An arginine sits among the acidic residues at the tail of this target, a 4Fe-4S ferredoxin-type domain-containing protein from unclassified Oscillibacter. Both chains of the starting binder, an antibody Fv, touch it.

Target sequence: MKRSDYLKLCVSAAMLTYRKPKVLYAGIEYYPEGYEMRFDKSGKAIHTAILRDCAKKNCLFYCPLKKVQEVARDE

Starting design: VH: EVQLVESGGGLVQPGGSLKLSCAASGFTISTRSIHWVRQASGKGLEWVGRIRSKLRGYATAYAASMRGRLTISRDDSKNTAFLQMNSLKSDDTAMYYCVILSYTKGAQWGQGTLVTVSS VL: DIVMTQSPLSLSVTPGEPASISCRSSQSLLHSNGKNDHEWYLQKPGQSPQPLIYLDSNRASGVPDRFSGSGSGTDFTLKIIRVEAEDAGTYYCMQNLQGLVTFGQGTRLEIK

The two are predicted to dock like this:
């Protein structure tokens, strides 16, 4: 998903307790927690989503932002 | 550009059937509930039903007034949802919208497709 | 079914003056976590409805801060601090508790 859209989800997830935003990555739902950008040796930007496990709330996952999808707010 | 586009409306006789489509572009629907809402000319909004995502087992719900006459379905590979209407009556004449509830884009409404049920 | 009742059904407001629209549900919309599953929409003439307020008080993207939603349980209010010409249209309240949606009958706002 787009960086700007993902950052909006992160803000909403920090503000909401009811219908808290979720995203889908590799068939599993997560809470969007944060974002990281790094540059590779060629100067290309690498966009990483930081996702919180919905069940094991002490677990974070780092994954490519492009593989993350928004879950509708009424799911 | 992010859009929902309804199609398949038209003129149909009472007792007839019609299948509406809701095609999404600029985003995927596979994680989204798809709602159908209708509006008769000069009247208010009326919810028709919805289908949930695969994550929620494609669960459907329908308005009581439409029960037994509707089937909502989806084909995520075509990025499209459907509304099958049967046993159409003249009071089913309305503009039909599909709606997705989103944090990033707000509630997304299509432009509507007109269904006219007349002899 | 949850019945949503709006009042007034029609209202005419001078530009720059406040407006207030009420919505009452036949059942409490309060979820177990203390939030309400209640929304507001505006339909301008000839257009599809557009979101204003979601989850009782959150402004949708691009909605001016002169719009605010409030209320709890069964009674909800949409307020416009200073009405502008572009605010003309029909306002609908909506509930989505338990995945069954109903709308209010609508409130037509006209600008004098």
């Amino acid at each position: 998903m787009k960086r700007s859209d993902y950052l909006k989800l992160c803000v909403s997830a920090a503000m909401l307790t009811y219908r808290k935003p979720k995203v889908l990555y590799a068939g599993i739902e997560y809470y969007p927690e944060g974002y990281e950008m790094r540059f590779d040796k060629s100067g290309k930007a690498i966009h990483t989503a930081i996702l919180r496990d919905c069940a094991k709330k002490n677990c974070l996952f780092y994954c490519p932002l492009k593989k993350v999808q928004e879950v509708a707010r009424d799911e | 550009e992010v859009q929902l586009v309804e199609s398949g409306g038209g003129l149909v006789q009472p007792g007839g059937s019609l299948k509406l489509s809701c095609a999404a572009s600029g985003f995927t629907i596979s994680t989204r509930s798809i709602h159908w809402v209708r509006q008769a000319s000069g009247k208010g909004l009326e919810w028709v039903g919805r289908i949930r995502s695969k994550l929620r087992g494609y669960a459907t719900a329908y308005a009581a007034s439409m029960r037994g006459r509707l089937t909502i379905s989806r084909d995520d590979s075509k990025n499209t949802a459907f509304l099958q209407m049967n046993s159409l009556k003249s009071d089913d004449t309305a503009m039909y919208y599909c709606v997705i509830l989103s944090y990033t884009k707000g509630a997304q409404w299509g432009q509507g497709t007109l269904v006219t049920v007349s002899s | 079914d949850i019945v949503m009742t709006q009042s007034p059904l029609s209202l005419s407001v001078t530009p720059g003056e406040p407006a207030s629209i009420s919505c009452r549900s036949s059942q409490s919309l309060l979820h177990s976590n203390g939030k309400n599953d209640h929304e507001w929409y505006l339909q301008k003439p000839g257009q599809s409805p557009q979101p204003l307020i979601y989850l009782d008080s959150n402004r949708a993207s691009g909605v001016p801060d002169r719009f605010s939603g409030s209320g709890s349980g069964t009674d909800f209010t949409l307020k416009i601090i200073r009405v502008e010409a572009e605010d003309a249209g029909t306002y609908y309240c909506m509930q989505n508790l338990q995945g069954l949606v109903t709308f209010g009958q609508g409130t037509r706002l006209e600008i004098k």

That arginine is target R73. Binder residues are marked heavy or light, and numbering is sequential along each chain. Every structure here is predicted, and every binding outcome is inferred from those structures, not measured. Each step alters the current lead, the best design so far, and is compared with it.

Problem. Heavy Y103 rests against target L9, L16, P21 and R73 and hydrogen-bonds to R19 and E70. What does Y103->H do?

Solution. The variant is predicted to bind better and becomes the current lead. Histidine gives up target L16 but keeps the other contacts, while new hydrogen bonds join heavy G106 to target R73 and light N96 to target D74. The smaller ring may let neighboring residues settle closer.

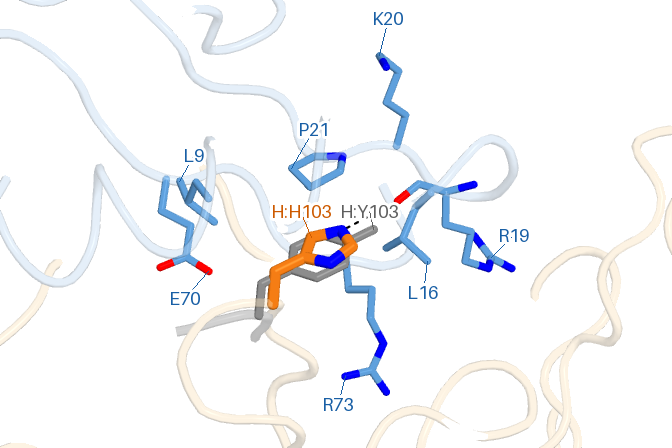
Heavy Y103->H, with the old side chain gray, the new one orange and target residues, including L9, L16, P21 and R73, blue. Each close-up shows one of several predicted models, with close polar atoms joined by dashes; the text follows the consensus of the predictions, so the two can differ.

Problem. The backbone of heavy G106 now hydrogen-bonds to target R73. How does G106->P fare?

Solution. It is a large predicted loss, and glycine stays. No reliable pose emerges. Proline restricts the backbone and lacks an amide hydrogen, so it may distort this loop, CDR-H3.

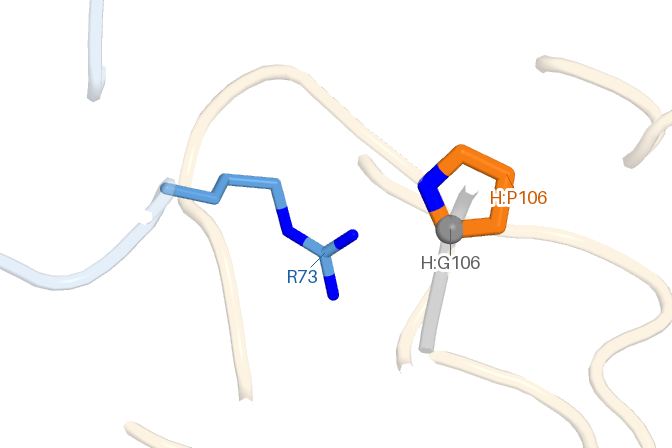
Heavy G106->P beside target R73, overlaid on the earlier pose.

Problem. Heavy S102 also makes a backbone hydrogen bond to target R73. What follows from S102->W?

Solution. The design is predicted to bind far worse and is dropped. Its placement on the target is uncertain, perhaps because tryptophan needs much more room than serine leaves.

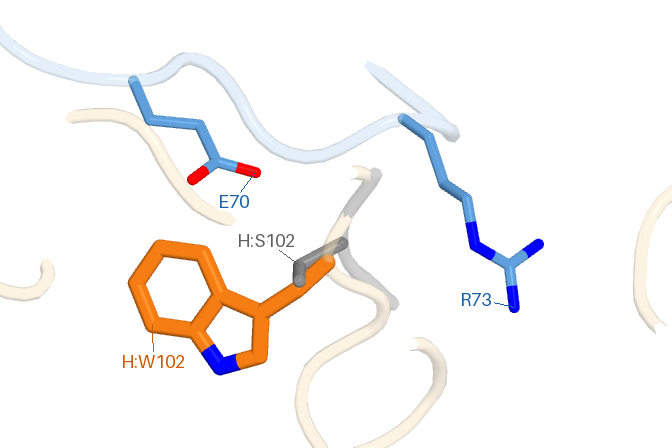
Heavy S102->W with target E70 and R73.

Problem. Heavy L101 lies against target R73 and D74 and pairs backbones with R73, which heavy G106 also contacts. What happens with L101->V and G106->N together?

Solution. The pair is predicted to be very harmful, so neither is kept. The complex has no dependable pose. Branching near the backbone or losing glycine's flexibility could reshape the loop, but the two effects cannot be separated.

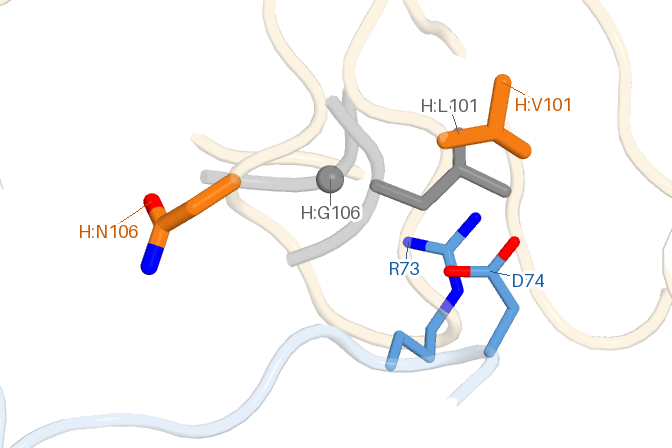
Heavy L101->V and G106->N near target R73 and D74, overlaid on the earlier pose.

Problem. Heavy L101 touches both basic R73 and acidic D74 on the target. How does L101->R do?

Solution. A large loss is predicted, and leucine remains. There is no trustworthy pose to inspect, though a long, positive side chain might crowd or repel target R73.

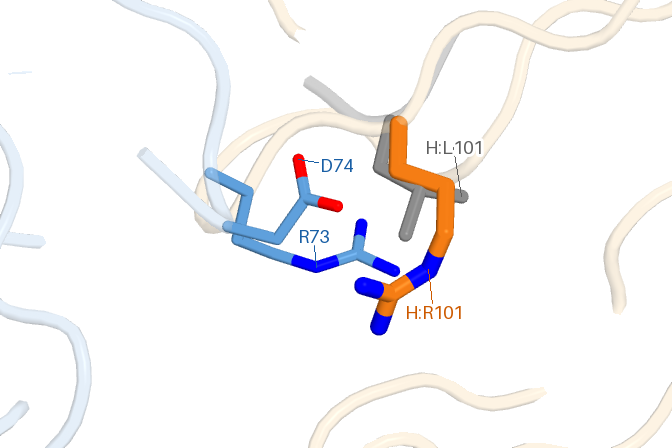
Heavy L101->R by target R73 and D74, overlaid on the earlier pose.

Problem. Heavy A107 has no consistent contact with the target. What is the effect of A107->L?

Solution. This swap is predicted to be very harmful and is discarded. The binder finds no convincing position, and the contacts do not explain why.

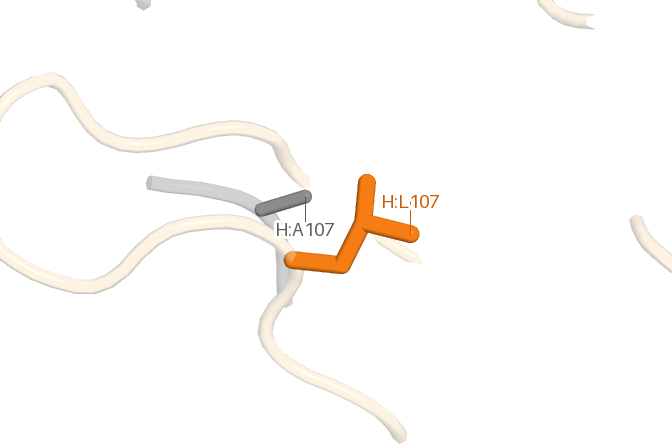
Heavy A107->L, with no target residue near enough to draw.

Problem. Heavy R32 touches target A72 and holds E70 by a salt bridge and a hydrogen bond, while heavy S33 hydrogen-bonds to target E75. What comes of R32->H with S33->T?

Solution. The result is a predicted gain, and both swaps enter the current lead. Histidine keeps only target A72, and threonine preserves the bonds to E75. Heavy S102 now hydrogen-bonds to target E70 and heavy R52 to the target D74 backbone, and heavy L55 meets target L24, although heavy G106 releases target R73. The new contacts may outweigh the lost salt bridge, but neither swap can be credited alone.

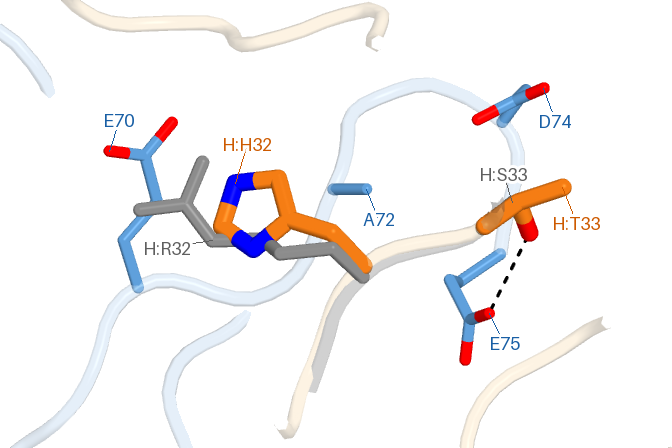
Heavy R32->H and S33->T with target E70, A72, D74 and E75.

Problem. Heavy K105 forms a salt bridge with target D5. What does K105->I change?

Solution. The variant is predicted to bind far worse, so lysine is retained. Isoleucine makes no lasting target contact, which suggests that this position needs length and positive charge to reach the aspartate.

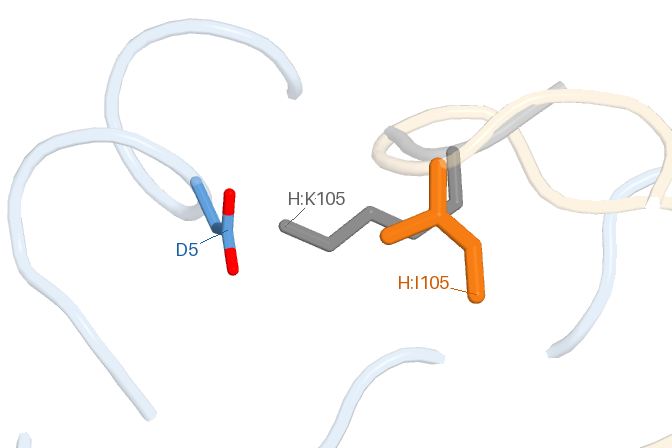
Heavy K105->I with target D5.

Problem. Heavy T104 nestles among target D5, L9 and E70 and hydrogen-bonds to E70. How does T104->E turn out?

Solution. It brings a large predicted loss and is set aside. No clear pose results, plausibly because a negative charge is repelled by the two target acids.

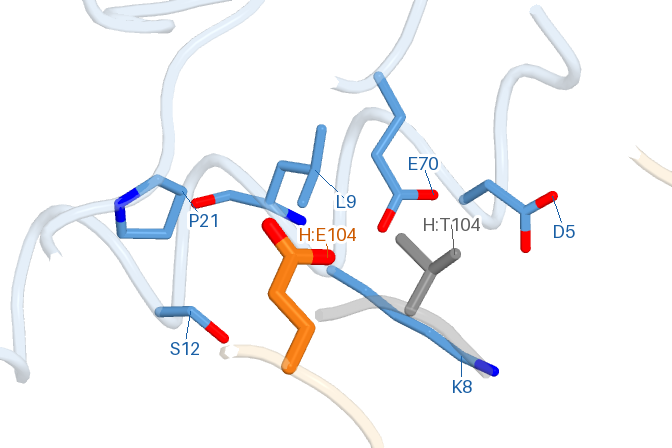
Heavy T104->E among target D5, K8, L9 and E70, overlaid on the earlier pose.

Problem. Heavy S53 hydrogen-bonds to target E75, heavy R56 touches E75 and salt-bridges to target E29, and light N58 grazes target L16. What do heavy S53->H, heavy R56->V and light N58->D do together?

Solution. They are predicted to be very harmful, and none carries forward. The modelled arrangement is unreliable. Removing partners of target E29 and E75 is a possible cause, though no single swap is isolated.

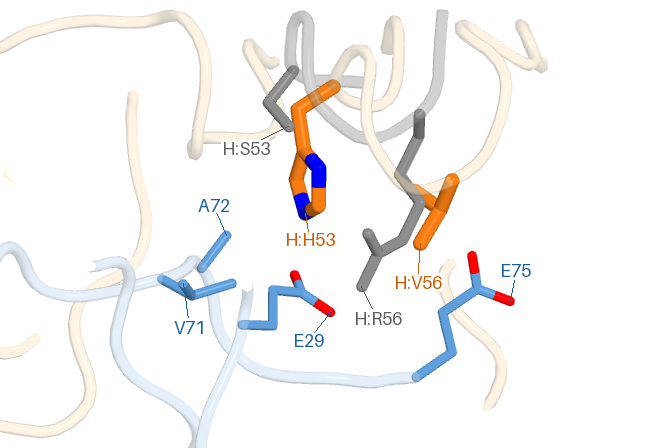
Heavy S53->H and R56->V with target E29, V71, A72 and E75.

Problem. In the current lead, heavy A107 just brushes target R73. What about A107->D?

Solution. The swap is predicted to be harmless, with about the same result, and the current lead stands. Aspartate forms a salt bridge with target R73, whose benefit may be offset by the cost of shedding water. Since leucine fares much worse here in an earlier design, the position seems selective about its side chain.

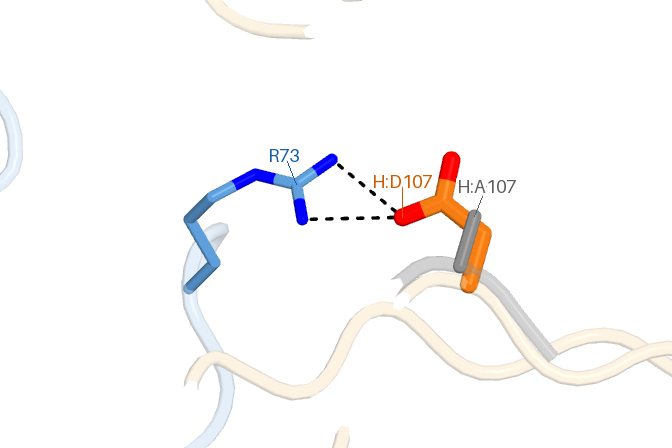
Heavy A107->D with target R73.

Problem. Heavy T33 hydrogen-bonds to target E75, light D37 engages target Y18 and R19, and light E39 salt-bridges to target R73. What results from heavy T33->I, light D37->P and light E39->S?

Solution. This design is predicted to bind far worse and is rejected. It yields no credible pose. A hydroxyl and two acids that pair with the target vanish at once, and any of those losses, or proline's rigidity, could be responsible.

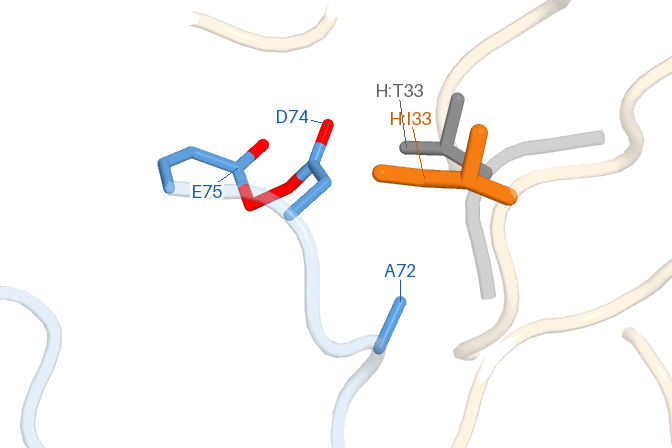
Heavy T33->I with target A72, D74 and E75.

Problem. Light E39 pairs its charge with target R73. What does E39->P do on its own?

Solution. The predicted loss is large, and glutamate stays. The pose is unresolved. Proline removes the charge and may also disturb the strand it occupies.

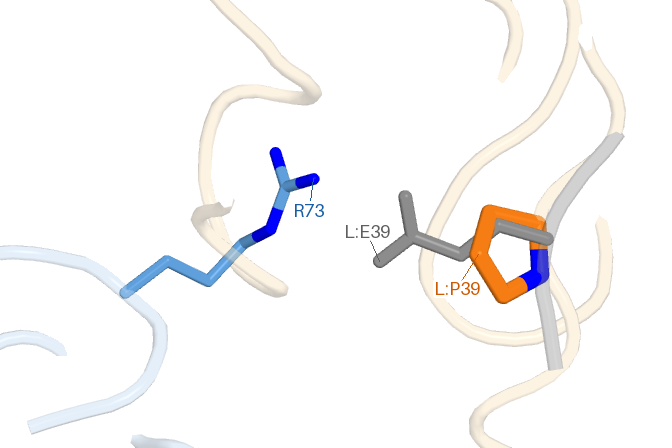
Light E39->P beside target R73, overlaid on the earlier pose.

Problem. Heavy T104 contacts target D5, L9 and E70, heavy K105 pairs with D5, and light H31 leans on target Y18. How do heavy T104->V, heavy K105->R and light H31->N fare?

Solution. Together they are predicted to be helpful, and all three join the current lead. Valine keeps threonine's packing without its hydrogen bonds, arginine bridges both target D5 and E70, and asparagine adds a hydrogen bond to target Y18. Light N96 loses its bond to target R19. Arginine may compensate for valine at target E70, but the gain belongs to the set.

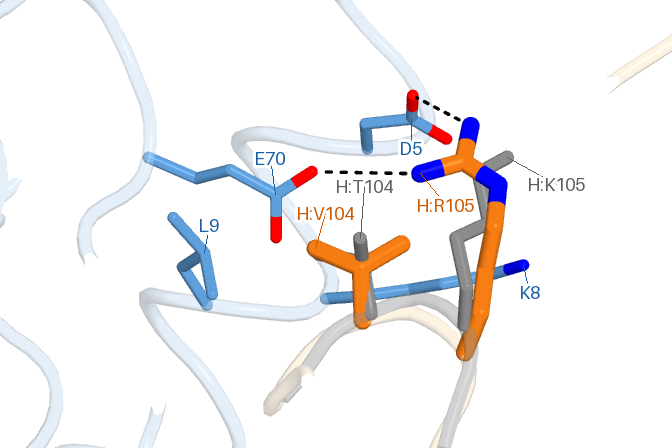
Heavy T104->V and K105->R with target D5, K8, L9 and E70.

Problem. Heavy S102 now hydrogen-bonds to target E70 as well as R73. What does S102->I bring?

Solution. The variant is predicted to bind worse, so serine remains. Isoleucine keeps the backbone bond to target R73 but merely presses against E70. Taken with the tryptophan result, this suggests that a small, polar residue suits the spot.

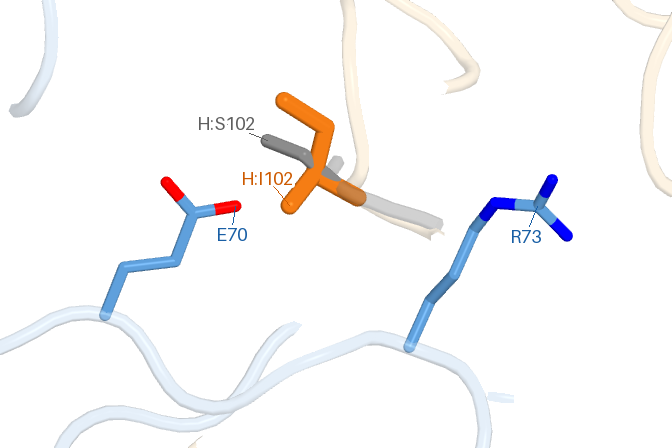
Heavy S102->I with target E70 and R73.

Problem. Heavy R52 hydrogen-bonds to the backbone of target D74. Where does R52->L lead?

Solution. It gives a large predicted loss and is not kept. Leucine only skims target E75, and heavy R56 gains a salt bridge there. That apparently cannot replace a long, positive hydrogen-bond donor beside the acidic tail.

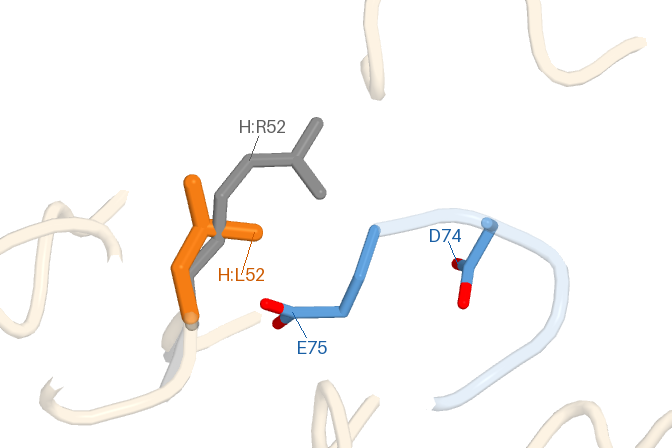
Heavy R52->L with target D74 and E75.

The best design overall carries heavy R32->H, S33->T, Y103->H, T104->V and K105->R, plus light H31->N. It is predicted to bind far better than the start, with a confidently modelled interface.

Final design: VH: EVQLVESGGGLVQPGGSLKLSCAASGFTISTHTIHWVRQASGKGLEWVGRIRSKLRGYATAYAASMRGRLTISRDDSKNTAFLQMNSLKSDDTAMYYCVILSHVRGAQWGQGTLVTVSS VL: DIVMTQSPLSLSVTPGEPASISCRSSQSLLNSNGKNDHEWYLQKPGQSPQPLIYLDSNRASGVPDRFSGSGSGTDFTLKIIRVEAEDAGTYYCMQNLQGLVTFGQGTRLEIK

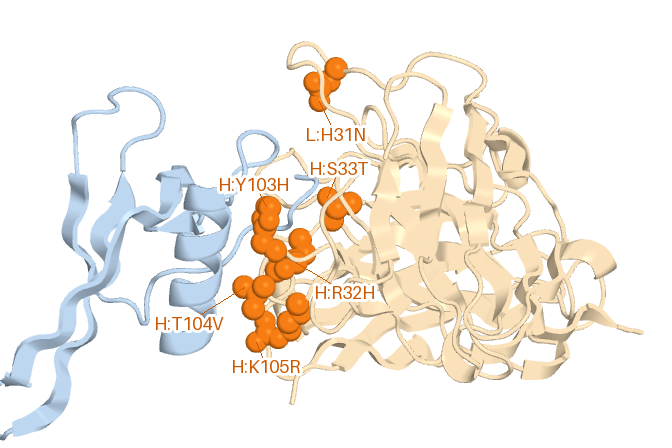
The whole final complex, with the target pale blue, the binder pale orange and side chains that differ from the start as orange spheres.

The predictions favor a binder that surrounds target R73 and supplies partners for the acids around it. For R73, that means backbone bonds from heavy L101 and S102 and an acid at light 39. For target D74 and E75, it means hydrogen-bond donors such as heavy T33, R52 and S53. Target D5 and E70 are best served by a positive side chain at heavy 105, a compact neutral one at heavy 104 and a small polar one at heavy 102. Histidine is preferred to tyrosine at heavy 103, against target L9 and P21, while polar light N31 and D37 meet target Y18.

The predictions disfavor proline at heavy 106 or light 39, bulky hydrophobic residues at heavy 102 or 107, like charges facing the target at heavy 101 or 104, and nonpolar replacements for the basic residues at heavy 52 and 105.